# Editing an antibody against a DUF4158 domain

The target was a DUF4158 domain-containing protein from Enterobacterales.

Target sequence: MLALPEDELTLTRMTYFSEQDVALINAYRKSENKMGFAVLLFCLRSIGFIPDINSPHPVSLLKSIASRLNLSDEFWQDYALGRDTTWREHLTELYRYINLRTFTKQIQQDCIGHLIPLATRTDKGILLAEELLDYFQQNCIIISGMEVLDRTCAEAMASGDKQVFTALNTQLTPKHKTALDSLLSSPNNQLTG

Starting antibody Fv, numbered sequentially along each chain: VH: EVQLQESGPGLVQPSQSLSITCTVSGFSLTDYIVHWVRQSPGKGLEWLGVIFSSGSELYNAAFISRLSISKDNSKSQVFFKMNSLQTNDTAIYFCVRIGDGAEDETYWGQGTLVTVSA VL: DVLMTQTPLSLPVSLGDQASISCRSSQTDFYFDANNFLEWYLQKPGQSPKLLIYKVSNRFSGVPDRFSGSGSGTDFTLKISRVEAADLGVYYCFQDLPGLRTFGGGTKLEIK

Modelled complex:
């Protein structure tokens, strides 16, 4: 569930719709379509995830959007009750309107490549996740949920670890490997300083 | 009851433009969209494009340079125009309202045959 | 630029046989699996296509339970457990995702 500020002024600023946004929303005749389209627009633009139409949204968010549009927040219920085709069509229109890119395998590979340098320097997944979220915002990329973030970060960490192991192997000379073996086999396991 | 009906020219010469009108009833173009699909013996069914309730358009990339779709909500009509026709554009052209869920039918127009002949 | 590859192009059967039709998408956006809206249509001669399966595996109202859909990611299958004469015709898969709308090339189910 999205954690939203509770003060009315901050929430009002977050749910701002431009004149162009309002014109697009009002092109729909039915109030449930106006309300649903507006909620989707907010989620895509402000959150960066594809909304789950079946998940609850905060009542304060729904009321703020509805108030801005002179609608009842109850129209979200009518929209959410199983208009899968309508929901997909509205998402397609909105992706074009706000110029969003969906998360593809090519984009995943680009994200992994972007993360690998950081992945070789840290084992803290939160730093990778923060970098990946910045990358999504900078490149207008939208994802289906947090699982995409987790999988992409995990793949980048695995690729980073592989690069570190490969570099160590190519830099170890036969003499270094022989010296390490001799140290382990020596009757006098002394290190002299 | 939901109905869609295409009206087109039948025969078109190469390099000319195609115009088809889809007239709908039983639903509003401000709340539902109409998809355009064609069917040819060589390629089967091909999705061509759509105009959204807002008036925004989306086209199949293979047709984007020569296809335009528009509508008149008050007349319940969607207009399909394709330029620079060639003989391989010979097909049955349909307008379609795709169904929503387990109980809502996908409604196809009867189709209009367009023959492109030199 | 999504391509839906449907196999086989022609599937001759005897009545009562089991039939299997495959559809593969060149779209590799596997992060849309939960929202992957793949549909199967049957078109009989002289008729418009009729919906059989939506959202990969859900039978449309009135479709017999001998039809089943399955698959995930890029690979999808329609199975008919016991083919009847009413099942003959051309089958199409269709992927209807945001920004992606593509039919397969079709599979003609016909008598041997």
């Amino acid at each position: 569930m999205l954690a939203l500020p509770e003060d009315e002024l901050t929430l009002t600023r977050m749910t701002y719709f431009s004149e162009q946004d309002v014109a697009l929303i009002n092109a729909y005749r039915k109030s449930e379509n106006k309300m649903g389209f507006a909620v989707l627009l907010f989620c895509l633009r402000s959150i960066g995830f594809i909304p789950d139409i079946n998940s609850p949204h905060p009542v304060s968010l729904l009321k703020s959007i509805a108030s801005r549009l002179n609608l009842s927040d109850e129209f979200w219920q009518d929209y959410a009750l199983g208009r899968d085709t309508t929901w997909r069509e509205h998402l397609t229109e909105l992706y074009r309107y706000i110029n969003l890119r969906t998360f593809t395998k090519q984009i995943q590979q680009d994200c992994i490549g972007h993360l690998i340098p950081l992945a070789t320097r840290t084992d803290k997944g939160i730093l990778l996740a923060e970098e990946l979220l910045d990358y999504f915002q900078q490149n207008c990329i939208i994802i289906s949920g947090m699982e995409v973030l987790d999988r992409t970060c995990a793949e980048a960490m695995a690729s980073g670890d592989k690069q570190v192991f490969t570099a160590l192997n190519t830099q170890l000379t036969p003499k270094h490997k022989t010296a390490l073996d001799s140290l382990l086999s020596s009757p006098n396991n002394q290190l002299t300083g | 009851e939901v109905q869609l009906q295409e009206s087109g020219p039948g025969l078109v010469q190469p390099s000319q433009s195609l115009s088809i009108t889809c007239t709908v009833s039983g639903f509003s173009l401000t709340d539902y969209i109409v998809h355009w699909v064609r069917q040819s013996p060589g390629k089967g069914l091909e999705w061509l494009g759509v105009i959204f309730s807002s008036g925004s358009e989306l086209y199949n990339a293979a047709f984007i340079s020569r296809l335009s779709i528009s509508k008149d909500n008050s007349k319940s009509q969607v207009f399909f125009k394709m330029n620079s026709l060639q003989t391989n554009d010979t097909a049955i052209y349909f307008c379609v309202r795709i169904g929503d869920g387990a109980e809502d039918e996908t409604y196809w127009g009867q189709g209009t045959l367009v023959t492109v002949s030199a | 630029d999504v391509l839906m590859t449907q196999t086989p192009l022609s599937l001759p059967v005897s009545l009562g046989d089991q039939a299997s039709i495959s559809c593969r998408s060149s779209q590799t956006d596997f992060y849309f699996d939960a929202n992957n809206f793949l549909e199967w249509y049957l078109q009989k001669p002289g008729q418009s296509p009729k919906l059989l399966i939506y959202k990969v595996s859900n039978r449309f109202s009135g479709v017999p339970d001998r039809f089943s859909g399955s698959g995930s990611g890029t690979d999808f299958t329609l199975k008919i457990s016991r083919v009847e004469a009413a099942d003959l015709g051309v089958y199409y898969c269709f992927q209807d995702l945001p920004g992606l709308r593509t039919f397969g090339g079709g599979t003609k189910l016909e008598i041997k």

No measurements enter this account: every structure and every effect on binding was predicted.

## 1. Heavy D31Y + heavy S53W + light F37Y

Heavy D31, in CDR-H1, lay against target R29 and K30 and hydrogen-bonded to the K30 backbone and N33. Heavy S53, in CDR-H2, rested on target Y28, and light F37, in CDR-L1, on target W87 and R88.

The combination was predicted to be severely damaging, and the mutant could not be placed reliably. Removing an acid beside a basic loop, or fitting tryptophan into a serine's space, may have been costly. The starting design remained the reference.

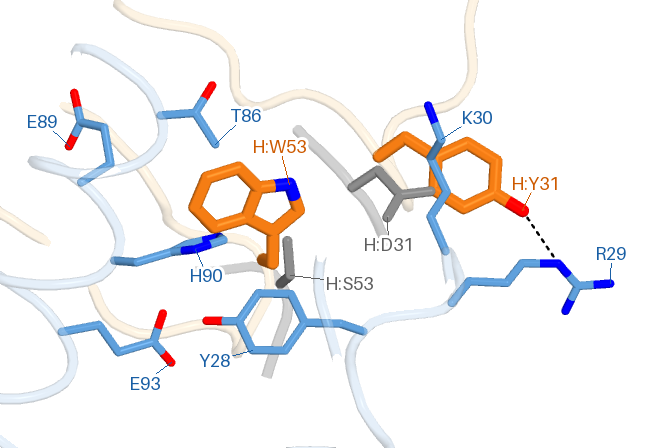
Heavy D31Y + heavy S53W near target Y28, R29 and K30, with old side chains gray, new ones orange and target residues blue. Dashes in these pictures mark polar contacts in a single prediction; the text counts only contacts that most of the models share.

## 2. Light Y31D + light N35D

Both edits fell in CDR-L1. Light Y31 leaned on target F103 and made a backbone hydrogen bond to S144, while light N35 only grazed target W87.

The pair was predicted to be tolerated, with essentially no change, and was not kept. Neither aspartate held a lasting contact, suggesting that the original contacts here contributed little.

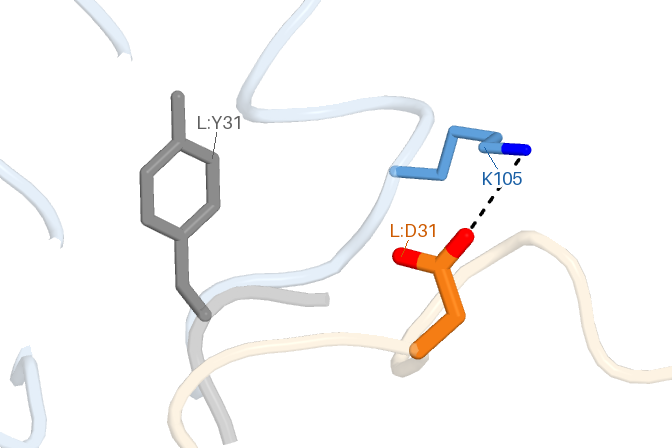
Light Y31D near target K105, with the old binder laid onto the new pose.

## 3. Heavy F52Y + heavy S53R + light F32N

In CDR-H2, heavy F52 sat against helical target residues T92 and E93, and heavy S53 against target Y28. Light F32, in CDR-L1, touched target I50.

The modelled interaction got weaker, and no dependable pose emerged. Arginine may have been too long beside target Y28, and asparagine offered less hydrophobic surface than phenylalanine, but neither explanation could be confirmed.

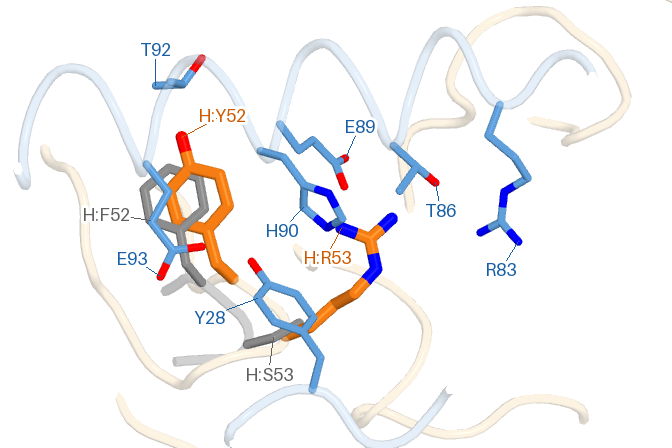
Heavy F52Y + heavy S53R near target Y28, T92 and E93, with the mutant laid onto the earlier pose.

## 4. Light F30T + light D96E

Light F30, in CDR-L1, brushed target K105 and R151. Light D96, in CDR-L3, held target R88 through a salt bridge and a backbone hydrogen bond.

This mutant was computed to be unfavorable, and its placement was uncertain. Glutamate preserved the charge but added length, perhaps spoiling the fit to target R88. Losing the aromatic ring could also have mattered.

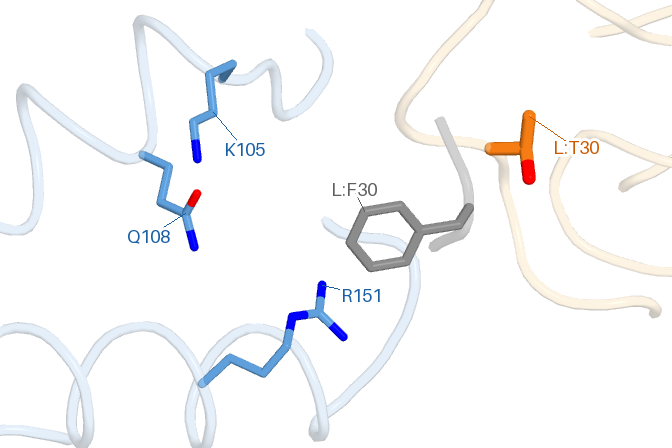
Light F30T near target K105, Q108 and R151.

## 5. Heavy T30Y + heavy I33N + heavy F52R

In CDR-H1, heavy T30 skimmed target A27, Y28 and R29, and heavy I33 rested on target E89. Heavy F52 covered target T92 and E93.

The modelled interaction got much weaker, leaving no trustworthy pose. Although arginine might seem suited to nearby glutamates, it replaced a flat ring that probably fitted the helix better. The other edits may have shared the blame.

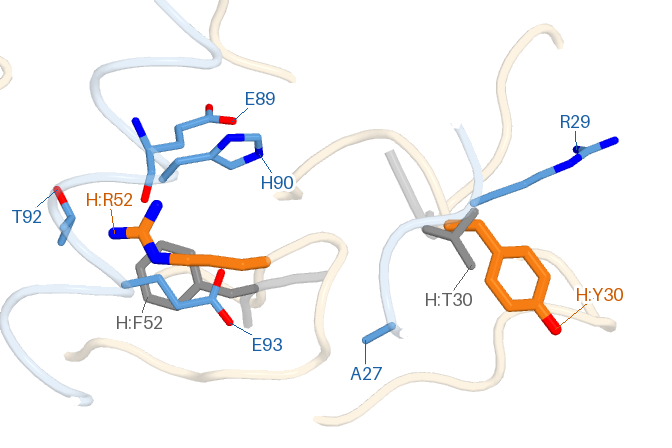
Heavy F52R + heavy T30Y near target R29, T92 and E93, with the mutant laid onto the earlier pose.

## 6. Light F37Y + light G99V

Light F37 lay against target W87 and R88. Light G99, in CDR-L3, made only glancing contact with target T92.

The pair was computed to be favorable and became the reference. Light Y37 stayed against target R88 and now touched and hydrogen-bonded to D84. Light V99 had no persistent contact, but neighboring light P98 gained a backbone hydrogen bond to target T92. The added hydroxyl may have helped, as may a stiffer CDR-L3. In hindsight, the heavy edits were the likelier problem in mutant 1.

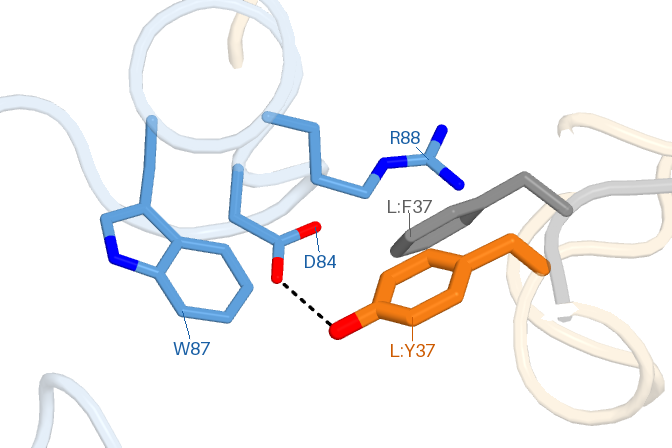
Light F37Y beside target D84, W87 and R88.

## 7. Heavy F52Y + heavy L58Q + light T28I

Heavy F52 rested on target T92 and E93. Heavy L58, also in CDR-H2, grazed target T92 and R96, and light T28, in CDR-L1, grazed target K105.

These edits were predicted to be damaging. Heavy Y52 kept its partners and added target E89, heavy Q58 remained marginal, and light I28 had no stable contact. Heavy S54 lost its backbone hydrogen bond to target E93. These small changes did not clearly explain the decline.

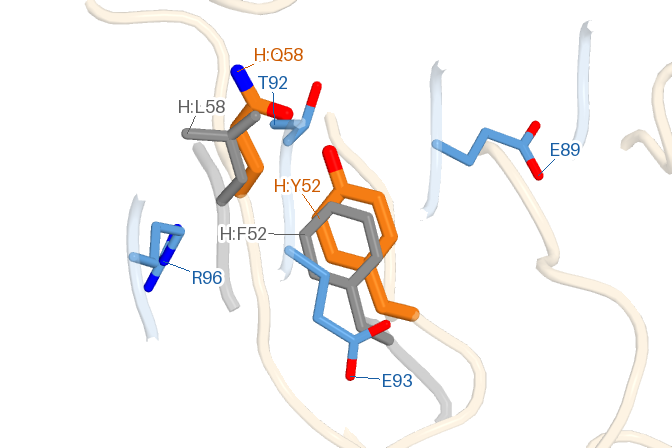
Heavy F52Y + heavy L58Q near target E89, T92, E93 and R96.

## 8. Heavy D100Y + light D96S

Heavy D100, in CDR-H3, touched target T85 and hydrogen-bonded to the T85 and T86 backbone and to T86 itself. Light D96 formed a salt bridge with target R88.

The modelled interaction got weaker. Heavy Y100 spread over target D84, T85 and R88, with a backbone hydrogen bond to T85, while light S96 only hydrogen-bonded to R88. Heavy D104 gained a salt bridge with target R83, but heavy H35 lost its hydrogen bond to target E89. That loss and the missing charge near R88 may have outweighed the gains.

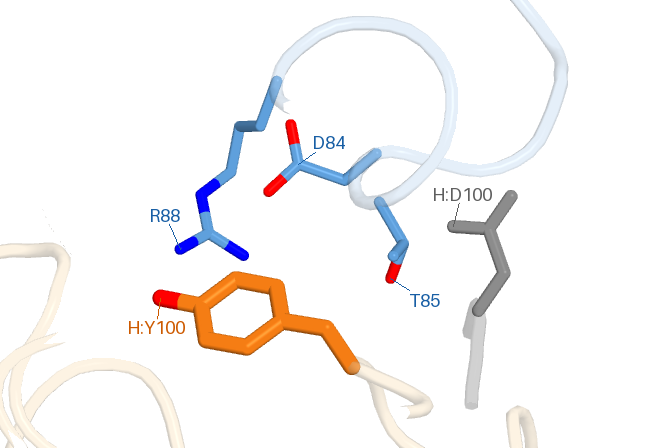
Heavy D100Y near target D84, T85 and R88, with the old binder laid onto the new pose.

## 9. Heavy D100Y + light N36E + light D96S

This mutant repeated the previous edits, at the residues holding target T85, T86 and R88, and added an acid at light N36, a CDR-L1 position without a regular partner.

It was computed to be unfavorable. The pose shifted, none of the new side chains kept a steady contact, and the bond from heavy H35 to target E89 vanished again. An acid elsewhere evidently did not stand in for light D96.

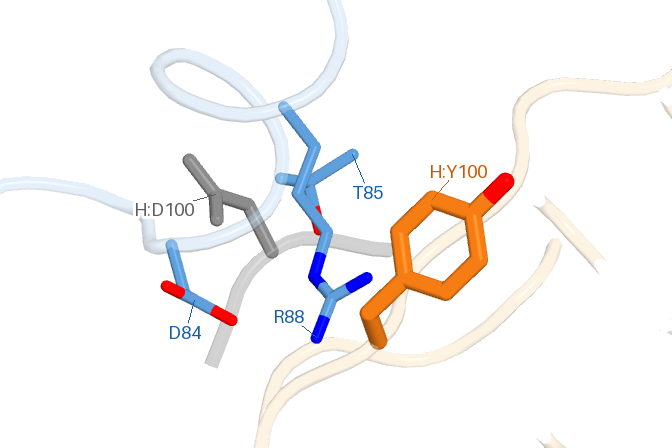
Heavy D100Y near target D84, T85 and R88, with the old binder superimposed on the new pose.

## 10. Heavy L58D + light N36L + light D96S

Heavy L58 sat at the fringe of target T92 and R96, light N36 had no consistent contact, and light D96 paired with target R88.

The set was predicted to be damaging. Heavy D58 stayed peripheral. Target R88 took hydrogen bonds from light S96 and the light L36 backbone, plus a salt bridge from light E39, while heavy D31 lost its bonds to target K30 and N33. Every replacement of light D96 had accompanied a decline, suggesting that aspartate suited the site, though it was never changed alone.

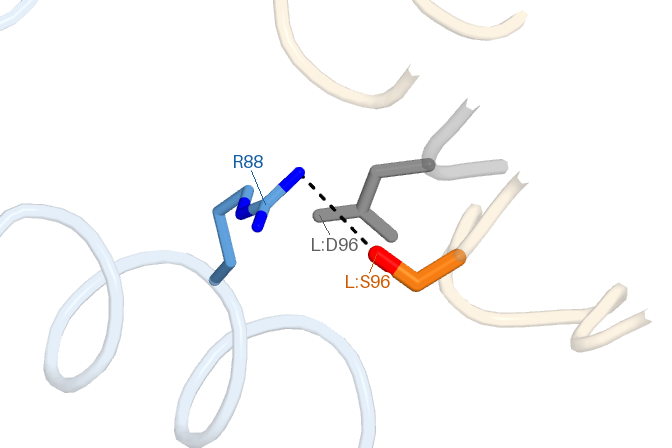
Light D96S beside target R88.

## 11. Light D29E + light Y37Q + light Y54F

Light D29, in CDR-L1, skimmed target T102 through K105. Light Y37 touched target D84 and R88 and hydrogen-bonded to D84. Light Y54, in the framework, rested on target R83.

Here the modelled interaction got weaker. Light E29 settled against target T104, but light Q37 kept only R88, and light F54 had no lasting contact. Giving up a ring at light 37 and a hydroxyl at light 54 probably loosened the hold around target R83 and D84.

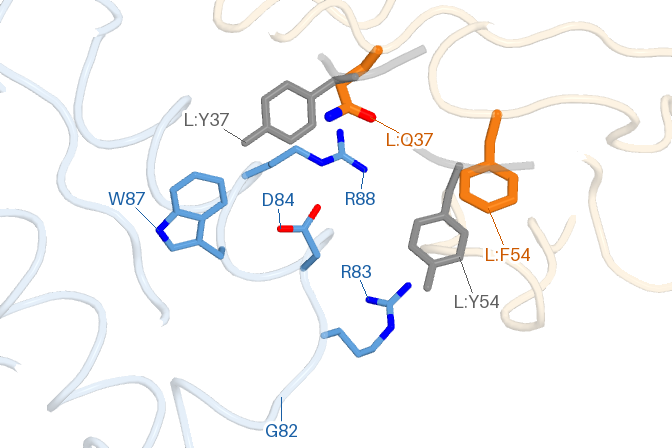
Light Y37Q + light Y54F near target R83, D84, W87 and R88.

## 12. Heavy S53E + heavy G101S + light Y31N

Heavy S53 touched target Y28, and heavy G101, in CDR-H3, brushed target L81 through R83. Light Y31 contacted target F103 and S144.

The combination was computed to be unfavorable. Heavy E53 kept target Y28 and added a hydrogen bond to H90, whereas heavy S101 and light N31 made only faint contacts. Light D96 came close to target E89, a possible repulsion. Since light Y31 had seemed dispensable in mutant 2, losing glycine's flexibility in CDR-H3 was another plausible cost.

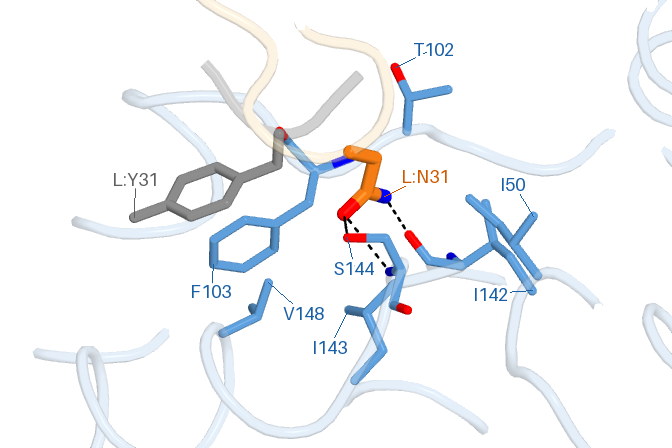
Light Y31N near target F103 and S144, with the old binder laid onto the new pose.

## 13. Heavy I33A + heavy S53E + heavy D100Y

Heavy I33 lay against target E89 and heavy S53 against target Y28. Heavy D100 hydrogen-bonded around target T85 and T86.

This mutant was predicted to be advantageous and became the reference. The pose shifted, with heavy A33 scarcely reaching target E89 and heavy F52 now resting on it. Heavy E53 touched target Y28 and hydrogen-bonded to H90, despite the like charge of nearby E89. Heavy Y100 lay on target T85 with a backbone hydrogen bond, and heavy Y32 gained contact with target R83.

Heavy S53E and D100Y had both appeared in weaker mutants, so context mattered. The small alanine may have made room for them. Heavy D31 again lost its bonds to target K30 and N33, which therefore seemed expendable.

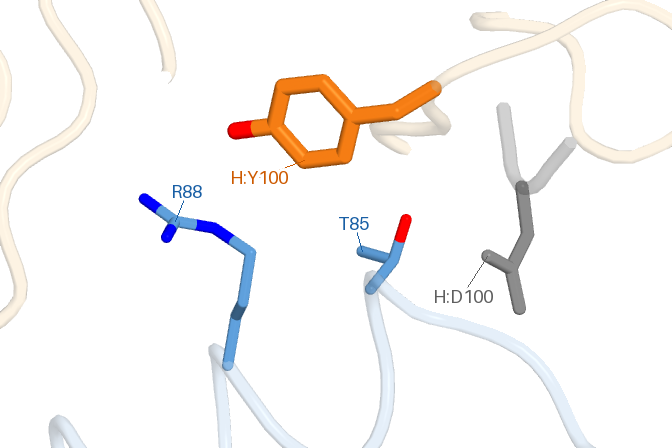
Heavy D100Y near target T85 and R88, with the old binder laid onto the new pose.

## 14. Heavy L58D + heavy I98L + light R101Q

Heavy L58 now rested on target R96. Heavy I98, in CDR-H3, made a backbone hydrogen bond to target R83, and light R101, in CDR-L3, hydrogen-bonded to target T92.

The modelled interaction got stronger, and these edits were kept. Heavy D58 formed a salt bridge with target R96, which it had not done in mutant 10. Heavy L98 preserved the backbone bond, while light Q101 only grazed target T92 and light P98 lost its bond there. The new charge pair was the likeliest benefit, perhaps enabled by the shifted pose.

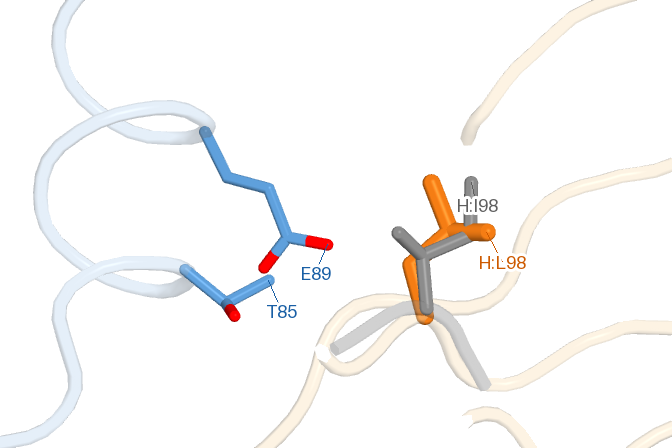
Heavy I98L near target T85 and E89.

## The resulting design

Mutant 14 was the best overall, carrying heavy I33A + S53E + L58D + I98L + D100Y and light F37Y + G99V + R101Q. It was predicted to bind far better than the start, with moderate confidence in the interface.

Final sequence: VH: EVQLQESGPGLVQPSQSLSITCTVSGFSLTDYAVHWVRQSPGKGLEWLGVIFESGSEDYNAAFISRLSISKDNSKSQVFFKMNSLQTNDTAIYFCVRLGYGAEDETYWGQGTLVTVSA VL: DVLMTQTPLSLPVSLGDQASISCRSSQTDFYFDANNYLEWYLQKPGQSPKLLIYKVSNRFSGVPDRFSGSGSGTDFTLKISRVEAADLGVYYCFQDLPVLQTFGGGTKLEIK

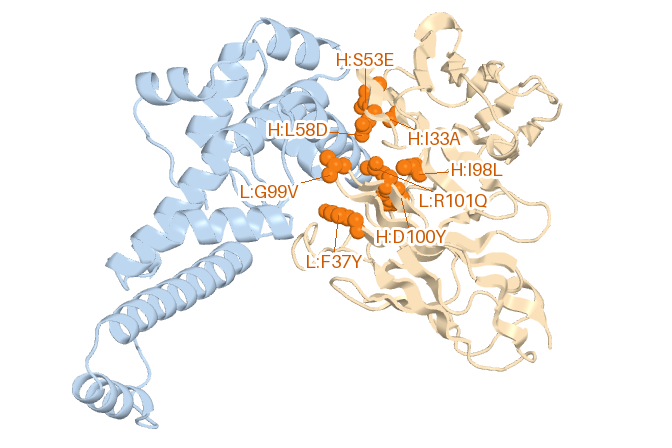
The final complex, with the target pale blue, the binder pale orange and side chains that differ from the start as orange spheres.

## What this target wants

The predictions favored a binder spanning target R83 through R96, mostly helix, along with the Y28–K30 loop. Complementary charges ran along this surface: heavy D31, D58 and D104 paired with target R29, R96 and R83, light E39 with target R88, and light K55 with target D84. Polar groups also mattered at heavy H35, bonded to target E89, heavy E53, bonded to H90, and heavy S54 and S56, bonded to E93.

Aromatic side chains supplied much of the packing. The models favored heavy F52 over target E89, T92 and E93, heavy Y100 over T85 and R88, and light Y37 against W87 and R88, although its bond to D84 did not persist. Heavy E53 and Y100 did best together with a small residue at heavy 33.

Since edits always came in groups, the cautions are tentative. The predictions argued against replacing heavy F52 or light D96, putting tryptophan or arginine at heavy 53, and removing the ring at light 37.